# A minibinder against bacterial ribonuclease VapC

A phenylalanine following a proline in a loop marked one end of the site on the bacterial ribonuclease VapC. The other end was a helix mixing charged and nonpolar residues.

Target sequence: MQFMLDTNICIYIIKKHPIQVEKRFKAFKPFHIGISAITLAELEYGVAKSGRPEQNRDALIGFLSPLEIAVFDDLAAFHYGEVRISLEKAGNPIGSMDLMIASHARSLSVPLVTNNVREFEKVPGLKVENWI

Starting minibinder, 79 residues: MDKILVAIYRMIQSKKLRKKYLSLIRSYKGDKKELFEEIKSYGEENPDAEPFAYLAEYYGDEFLDKLIEVFKELDKEEQ

Computed backbone of the complex, before any changes:
Amino acid sequence: MQFMLDTNICIYIIKKHPIQVEKRFKAFKPFHIGISAITLAELEYGVAKSGRPEQNRDALIGFLSPLEIAVFDDLAAFHYGEVRISLEKAGNPIGSMDLMIASHARSLSVPLVTNNVREFEKVPGLKVENWI
Amino acid sequence: MDKILVAIYRMIQSKKLRKKYLSLIRSYKGDKKELFEEIKSYGEENPDAEPFAYLAEYYGDEFLDKLIEVFKELDKEEQ
């Protein structure tokens, strides 16, 4: 894995808007881009609660096919504890799912691709890229 | 686990993709070039299938052999 995508970037790629995100995604080799299993859980929830879950699952299945899906392991959990306390001490809380995803990317030493740079740039030791 | 097999098993969870690819494998007579062209054509027709056409193009026979194996076994179970 060379890059990890956040949940919002995944939604943009699935919906093929904006086009520049889709073009960046398609420029990489299969399985060089990945997501956390935490991101997958959020995407699966989005499908399940949607008005067209069967149709939206088909789109999700296609999107996932060339991706690496990383397990949230004990190293990711260690980074979560370190990042969480660091952000709390700095007065810079972020959402719990975003915290898990950021900590996971940090544990793998890969950049997190997001359009929400202001939120994730607060995470110490995390590289952040914006493809928009 | 084999990332190609994982992708193929995830495809089977889609009723639409499973039905189409099963139809392609039922028509398959041993010509992998023809099978690839049908996969490519379907990926152009259906955006949800395009990533699998990309995998077939990138991995070539490695992808096609695994696809054929999985769907032939699926076809046996559905009969």

All structures and effects were computed, and none came from experiment. Each mutant was made from the current lead, initially the starting design, and compared with it.

## Glutamine 13 to alanine, glutamate 50 to lysine

Binder Gln13, in helix 1, grazed target Ile61, and Glu50, in helix 4, grazed target Lys26. In terms of predicted binding, the replacements left the binder on par with the current lead, and were not kept. Ala13 stayed peripheral. Lys50 formed a salt bridge with target Glu22 but sat near the like charge of Lys26, so the effects may have cancelled.

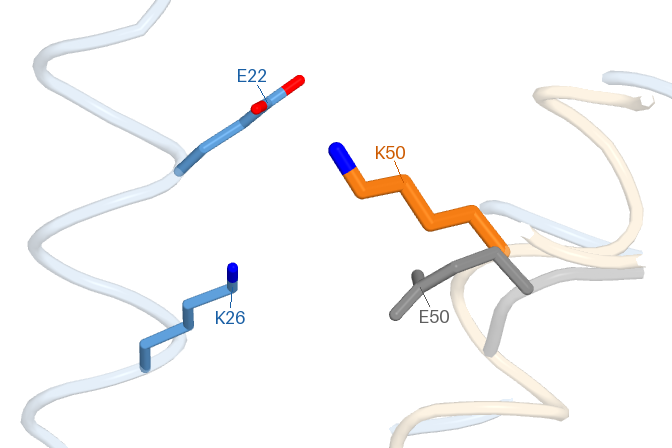
Glutamate 50 to lysine beside target Glu22 and Lys26, with the old side chain gray, the new one orange and target residues blue. Only one of the repeated predictions is pictured each time, with dashes for its possible hydrogen bonds; the description keeps to bonds found in a majority of the models.

## Glutamine 13 to methionine, leucine 55 to tyrosine

Binder Gln13 was marginal, while Leu55 in helix 4 lay against target Pro30, Phe31, Ser65 and Pro66. Carrying both replacements, the binder was predicted to bind far worse, and was dropped. It could not be placed reliably on the target. A tyrosine may have been too bulky for leucine's enclosed position.

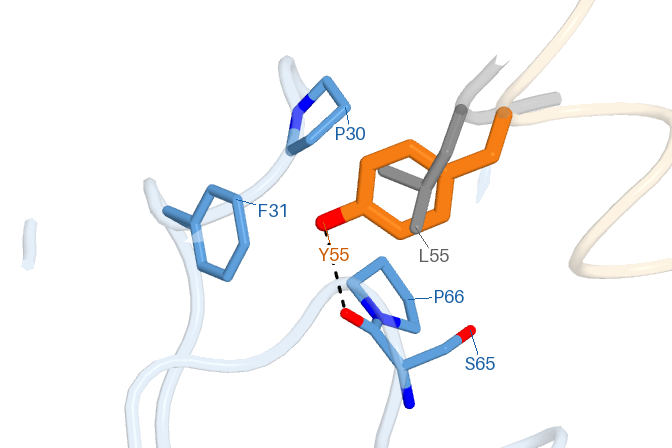
Leucine 55 to tyrosine, with target Pro30, Phe31, Ser65 and Pro66.

## Lysine 3 to isoleucine, lysine 16 to asparagine

Binder Lys3, in helix 1, rested on target Phe31 and paired with Glu68; Lys16, in helix 2, brushed target Asp58. Following these replacements, the target was expected to be bound less well, so the lead stood. The mutant's placement was uncertain. Removing two positive charges near acidic target residues was a plausible cause.

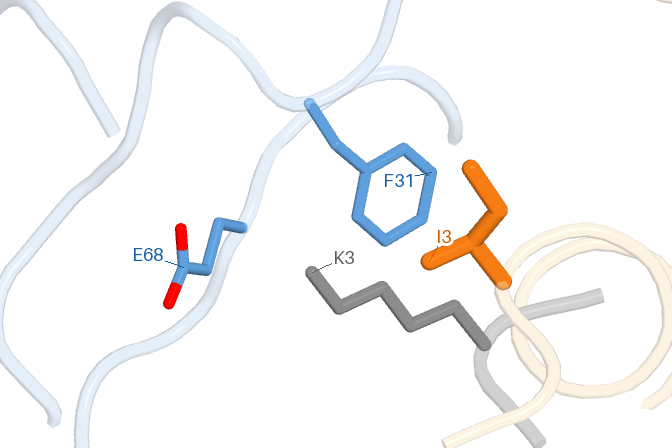
Lysine 3 to isoleucine, with target Phe31 and Glu68.

## Alanine 7 to serine, proline 51 to arginine

Binder Ala7, in helix 1, touched target Ser65, and Pro51, in helix 4, touched Gly62. For binding, the pair presumably made the binder far superior, and this mutant became the current lead. Ser7 hydrogen-bonded to the backbone of target Ser65 and met Phe31. Arg51 reached target Phe25 and Pro66 and formed a salt bridge with Glu22, probably filling space that proline had left empty. Either replacement could have driven the gain.

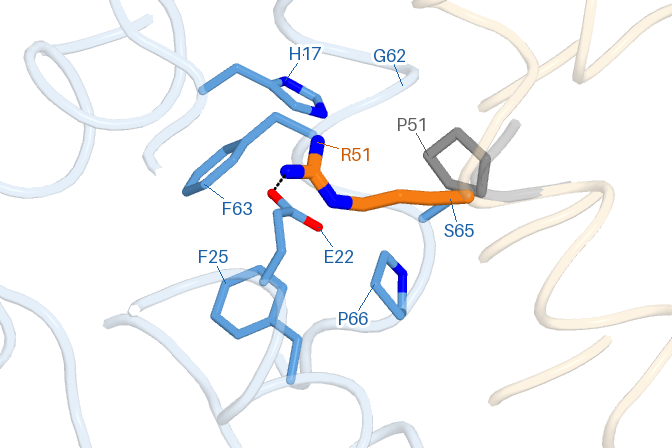
Proline 51 to arginine, with target Glu22, Phe25, Gly62 and Pro66.

## Aspartate 48 to glutamate, phenylalanine 52 to leucine

In binder helix 4, Asp48 contacted target Ala59 and the like-charged Asp58, while Phe52 covered target Ile61 and Ser65. With these replacements, predicted binding was far worse, and neither was kept. Glu48 lost Ala59 without escaping the repulsion, and Leu52 lost Ile61, suggesting thinner packing along the target helix.

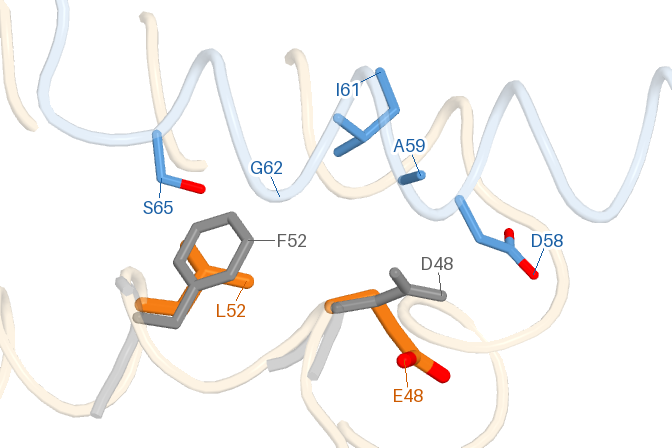
Aspartate 48 to glutamate and phenylalanine 52 to leucine, with target Asp58, Ala59, Ile61 and Ser65.

## Lysine 15 to leucine, tyrosine 58 to tryptophan

Binder Lys15, in helix 2, skimmed target Glu54 and Asp58; Tyr58, in helix 4, lay on target Lys29 and Pro30. After the replacements, the target was predicted to be bound worse, and the lead stayed. Trp58 added target Phe28, but binder Ser7 lost target Phe31 and binder Phe52 lost target Ile61. The larger ring may have shifted the binder, or the lost charge may have mattered.

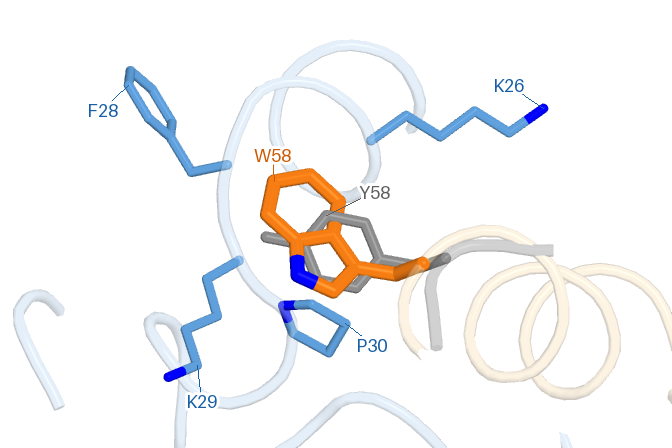
Tyrosine 58 to tryptophan, with target Phe28, Lys29 and Pro30.

## Glutamine 13 to methionine

In the current lead, binder Gln13 hydrogen-bonded to target Arg57. The replacement presumably left binding on par with the lead, and was not adopted. Met13 only grazed Arg57 and Ile61, while binder Lys16 gained a salt bridge to target Asp58. This tolerance pointed to Tyr55 as the likelier problem in the earlier mutant containing Met13.

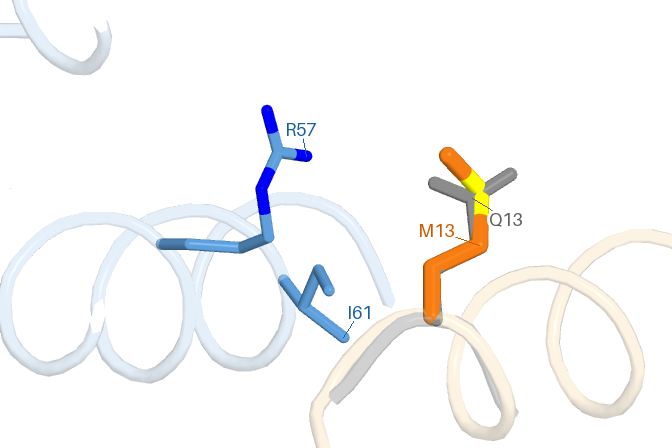
Glutamine 13 to methionine, with target Arg57 and Ile61.

## Leucine 17 to phenylalanine

Binder Leu17, in helix 2, scarcely reached target Ile61. Carrying phenylalanine, the binder was predicted to bind better, and it became the current lead. The ring settled against target Asp58 and Ile61, binder Met11 also met Ile61, and binder Lys16 paired with Asp58. The larger side chain apparently closed a gap over the target helix.

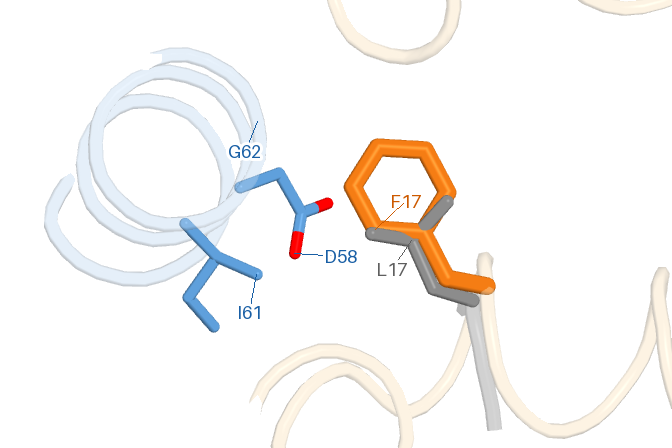
Leucine 17 to phenylalanine, with target Asp58, Ile61 and Gly62.

## Arginine 51 to leucine, tyrosine 54 to tryptophan

Binder Arg51 now lay on target Phe25, Phe63 and Pro66, without its salt bridge. One turn along, Tyr54 touched target Lys26 and Pro30 and hydrogen-bonded to the Phe28 backbone. Following both replacements, the target was expected to be bound better, and the mutant took over as lead. Leu51 kept arginine's contacts, while Trp54 gave up the hydrogen bond but added Phe25 and Pro66. Nonpolar bulk seemed to suit this hydrophobic patch, though the two contributions were not separated.

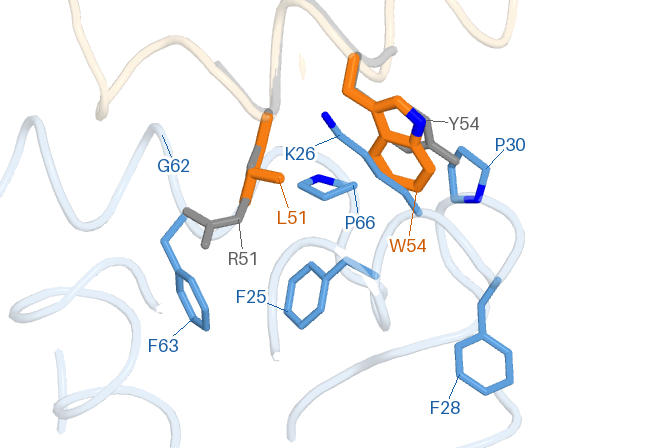
Arginine 51 to leucine and tyrosine 54 to tryptophan, with target Phe25, Pro30, Phe63 and Pro66.

## Leucine 51 to isoleucine, tyrosine 58 to glutamine

Binder Leu51 contacted target Phe25, Phe63 and Pro66, and Tyr58 spanned target Lys29 and Pro30. In predicted binding, the mutant was far inferior to the lead, and was discarded. Ile51 touched only Gly62 and Pro66, and Gln58 lost Lys29. Isoleucine branches nearer the backbone, which probably kept it from reaching the phenylalanines.

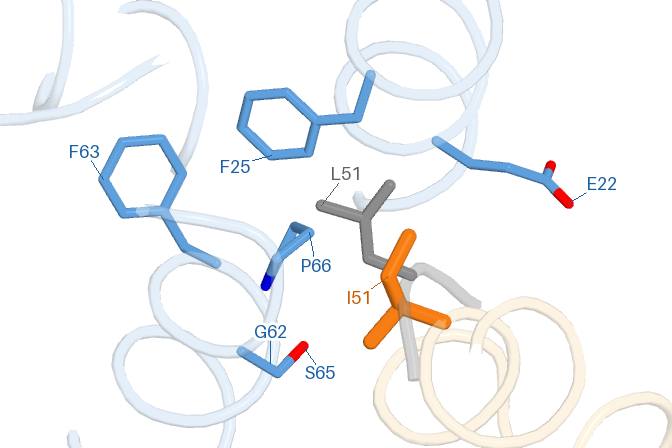
Leucine 51 to isoleucine, with target Phe25, Gly62, Phe63 and Pro66.

## Arginine 10 to isoleucine, lysine 15 to asparagine

Binder Arg10, in helix 1, stretched across target Ile61 and Leu64, while Lys15 brushed Glu54. Carrying these replacements, the binder was expected to bind far worse, and the lead was retained. Asn15 stayed marginal and Ile10 lost Leu64. Arginine's reach may have mattered, as may the two lost charges.

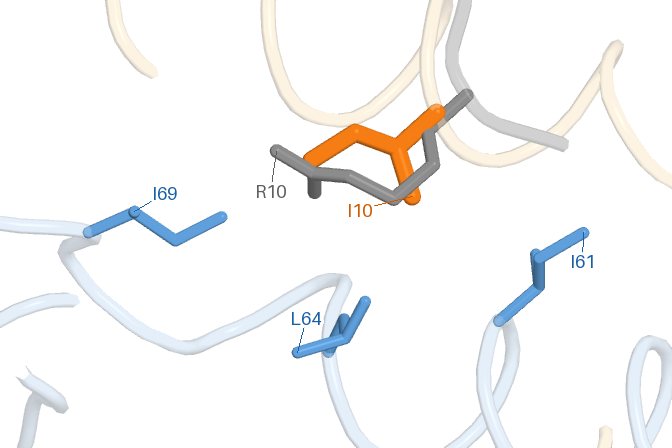
Arginine 10 to isoleucine, with target Ile61, Leu64 and Ile69.

## Tyrosine 58 to arginine

Binder Tyr58 rested on Lys29 and Pro30 of the target loop. Following the replacement, the target was predicted to be bound less well, and tyrosine stayed. Arg58 kept only Pro30. A ring probably lay along the lysine more comfortably than another positive side chain could.

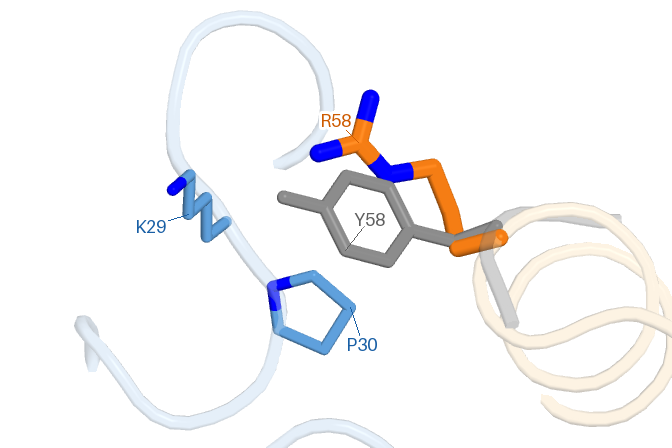
Tyrosine 58 to arginine, with target Lys29 and Pro30.

## Arginine 10 to alanine, aspartate 48 to proline

Binder Arg10 covered target Ile61 and Leu64, and Asp48 touched Ala59. These replacements presumably made binding far inferior, and were not carried forward. Pro48 kept Ala59, but Ala10 hardly reached Ile61 and lost Leu64. Shortening position 10 again seemed costly, although proline could also have strained helix 4.

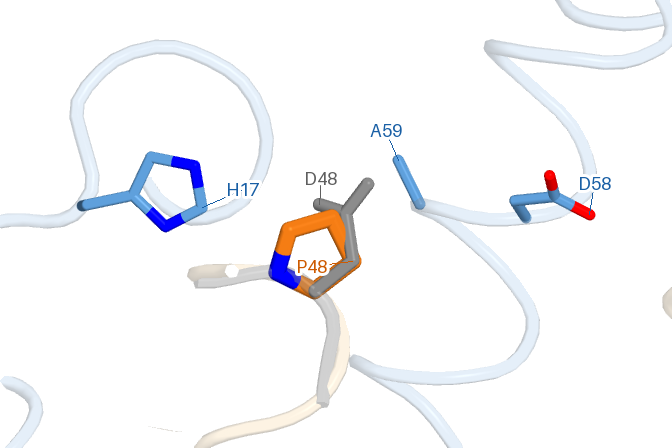
Aspartate 48 to proline, with target His17, Asp58 and Ala59.

## Phenylalanine 52 to methionine

Binder Phe52 now rested on target Ser65. With methionine, the binder was predicted to bind worse, so the lead stood. Met52 kept that contact and added a backbone hydrogen bond to Ser65, but binder Met11 lost target Ile61. The rigid ring may have supported the surrounding packing.

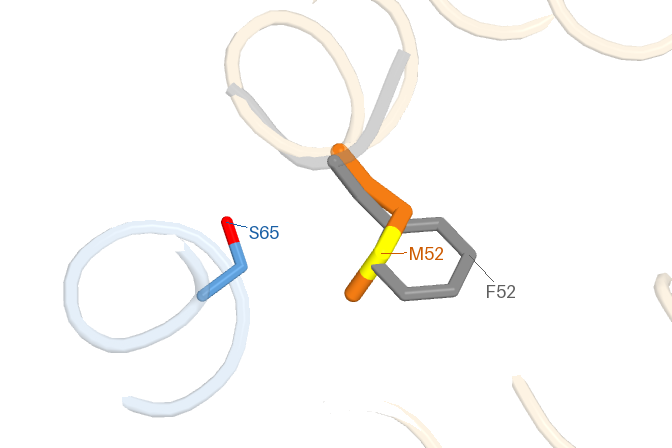
Phenylalanine 52 to methionine, with target Ser65.

## Lysine 15 to valine, phenylalanine 17 to alanine

Binder Lys15 skimmed target Glu54, and Phe17 lay on Asp58 and Ile61. After both replacements, the target was expected to be bound worse, and neither was kept. Val15 remained peripheral, and Ala17 made no lasting contact, so the missing ring was the likelier cause.

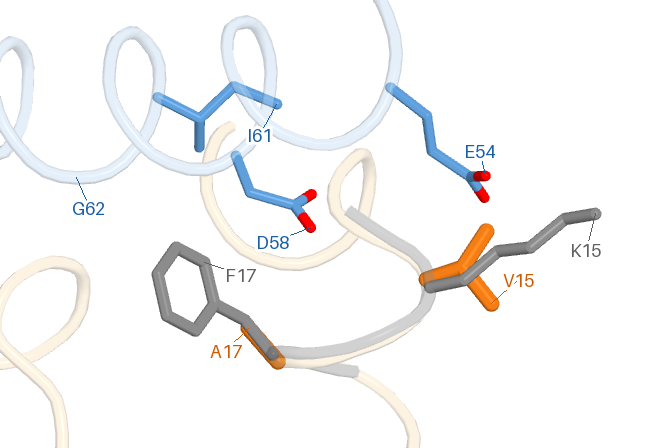
Lysine 15 to valine and phenylalanine 17 to alanine, with target Glu54, Asp58 and Ile61.

## Phenylalanine 52 to leucine

Binder Phe52, against target Ser65, was this time replaced alone. In predicted binding, leucine made the binder inferior to the lead, and was set aside. Like methionine, Leu52 kept Ser65 and gained a backbone hydrogen bond, while binder Met11 lost target Ile61. Hydrophobicity apparently could not substitute for the ring's shape.

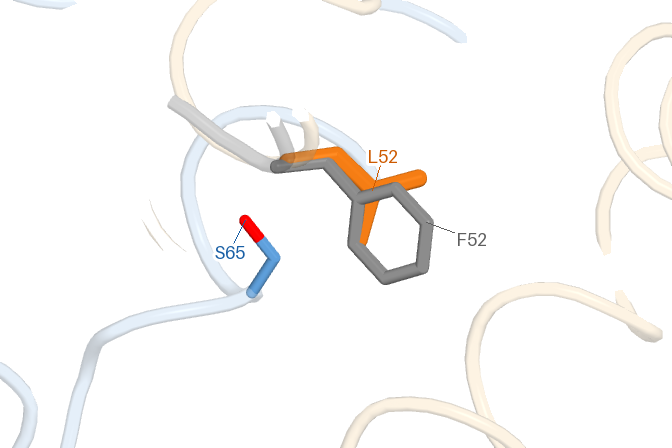
Phenylalanine 52 to leucine, with target Ser65.

## Phenylalanine 17 to leucine

Binder Phe17 covered target Asp58 and Ile61. Carrying the original leucine, the binder was predicted to bind worse, and phenylalanine remained. Leu17 only brushed those residues, and binder Asp48 again approached the like charge of target Asp58. This supported the need for a large side chain here.

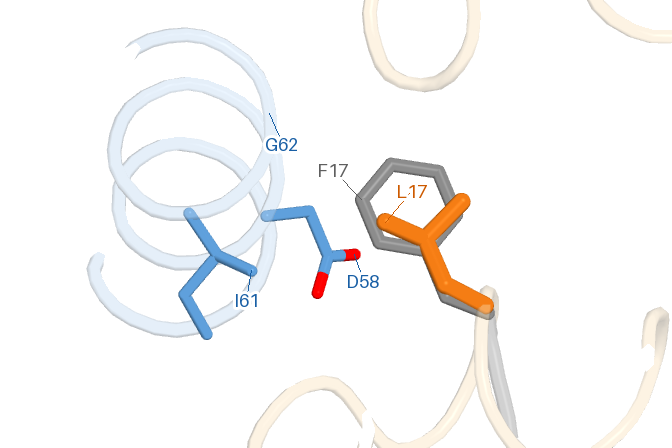
Phenylalanine 17 to leucine, with target Asp58, Ile61 and Gly62.

## Isoleucine 4 to valine, proline 47 to isoleucine

Binder Ile4, in helix 1, grazed target Phe31, and Pro47, in helix 4, touched target His17. Following the replacements, the target was expected to be bound about as well, and the lead was unchanged. Val4 still grazed Phe31, and Ile47 met target Lys16 instead. Both positions seemed to be tolerant edges.

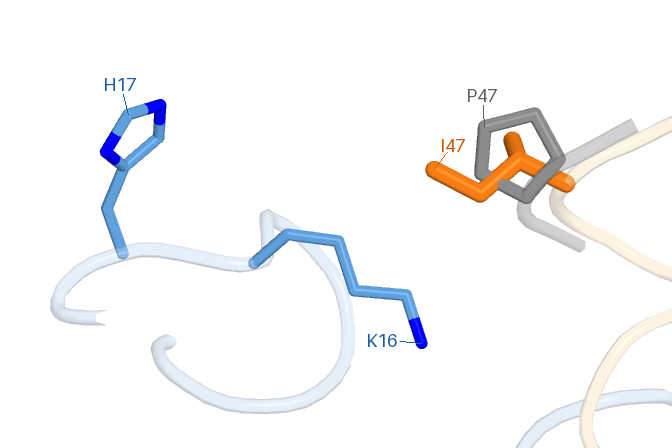
Proline 47 to isoleucine, with target Lys16 and His17.

## Serine 14 to asparagine

Binder Ser14, in the loop after helix 1, hydrogen-bonded to target Asp58. Asparagine presumably made binding inferior, and was not kept. Asn14 touched Asp58 without the hydrogen bond, and binder Phe17 lost target Asp58 and Ile61. The larger residue probably crowded this corner.

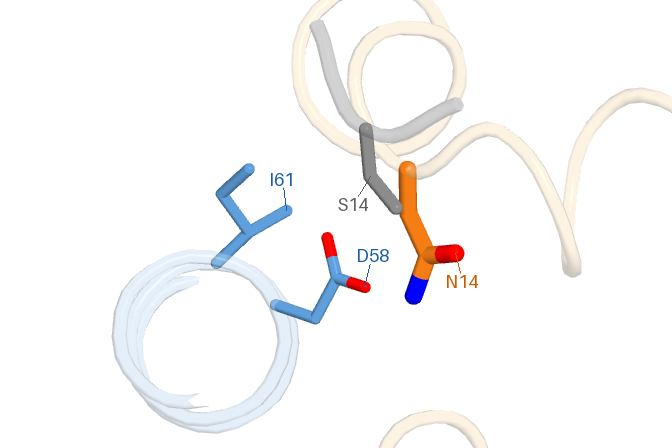
Serine 14 to asparagine, with target Asp58 and Ile61.

## What the predictions favored

The best design carried alanine 7 to serine, leucine 17 to phenylalanine, proline 51 to leucine and tyrosine 54 to tryptophan. It was predicted to bind far better than the start, with a confidently modelled interface.

Final sequence: MDKILVSIYRMIQSKKFRKKYLSLIRSYKGDKKELFEEIKSYGEENPDAELFAWLAEYYGDEFLDKLIEVFKELDKEEQ

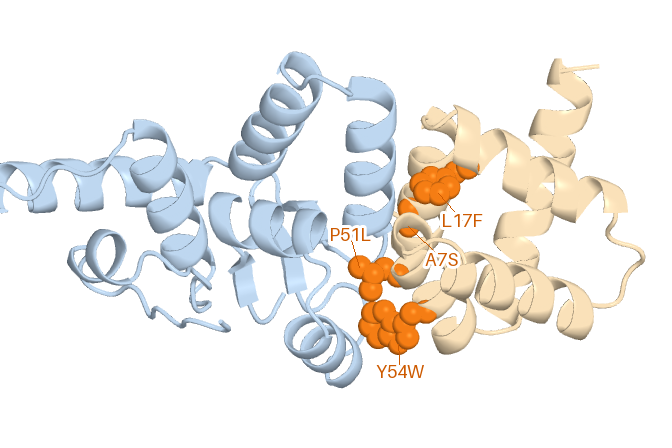
The final complex, with the target pale blue, the binder pale orange and side chains differing from the start as orange spheres.

The predictions favored broad nonpolar cover from binder helix 4: Leu51 and Trp54 on the target patch of Phe25, Phe63 and Pro66, Leu55 and Tyr58 on the Lys29 to Phe31 loop, and aromatic Phe52 on Ser65. Along the target helix, they favored binder Phe17 over Ile61, a long Arg10 reaching Leu64, and small serines at 7 and 14 hydrogen-bonding to the Ser65 backbone and Asp58. Binder Lys3 and Lys16 complemented target Glu68 and Asp58.

The predictions argued against giving up the rings at binder positions 17, 52 and 58 or enlarging Ser14. With less certainty, since these came in pairs, they also disfavored shortening Arg10, isoleucine at 51, and extra bulk at 55 or 58. Positions 4, 13, 47 and 50 tolerated the replacements tried.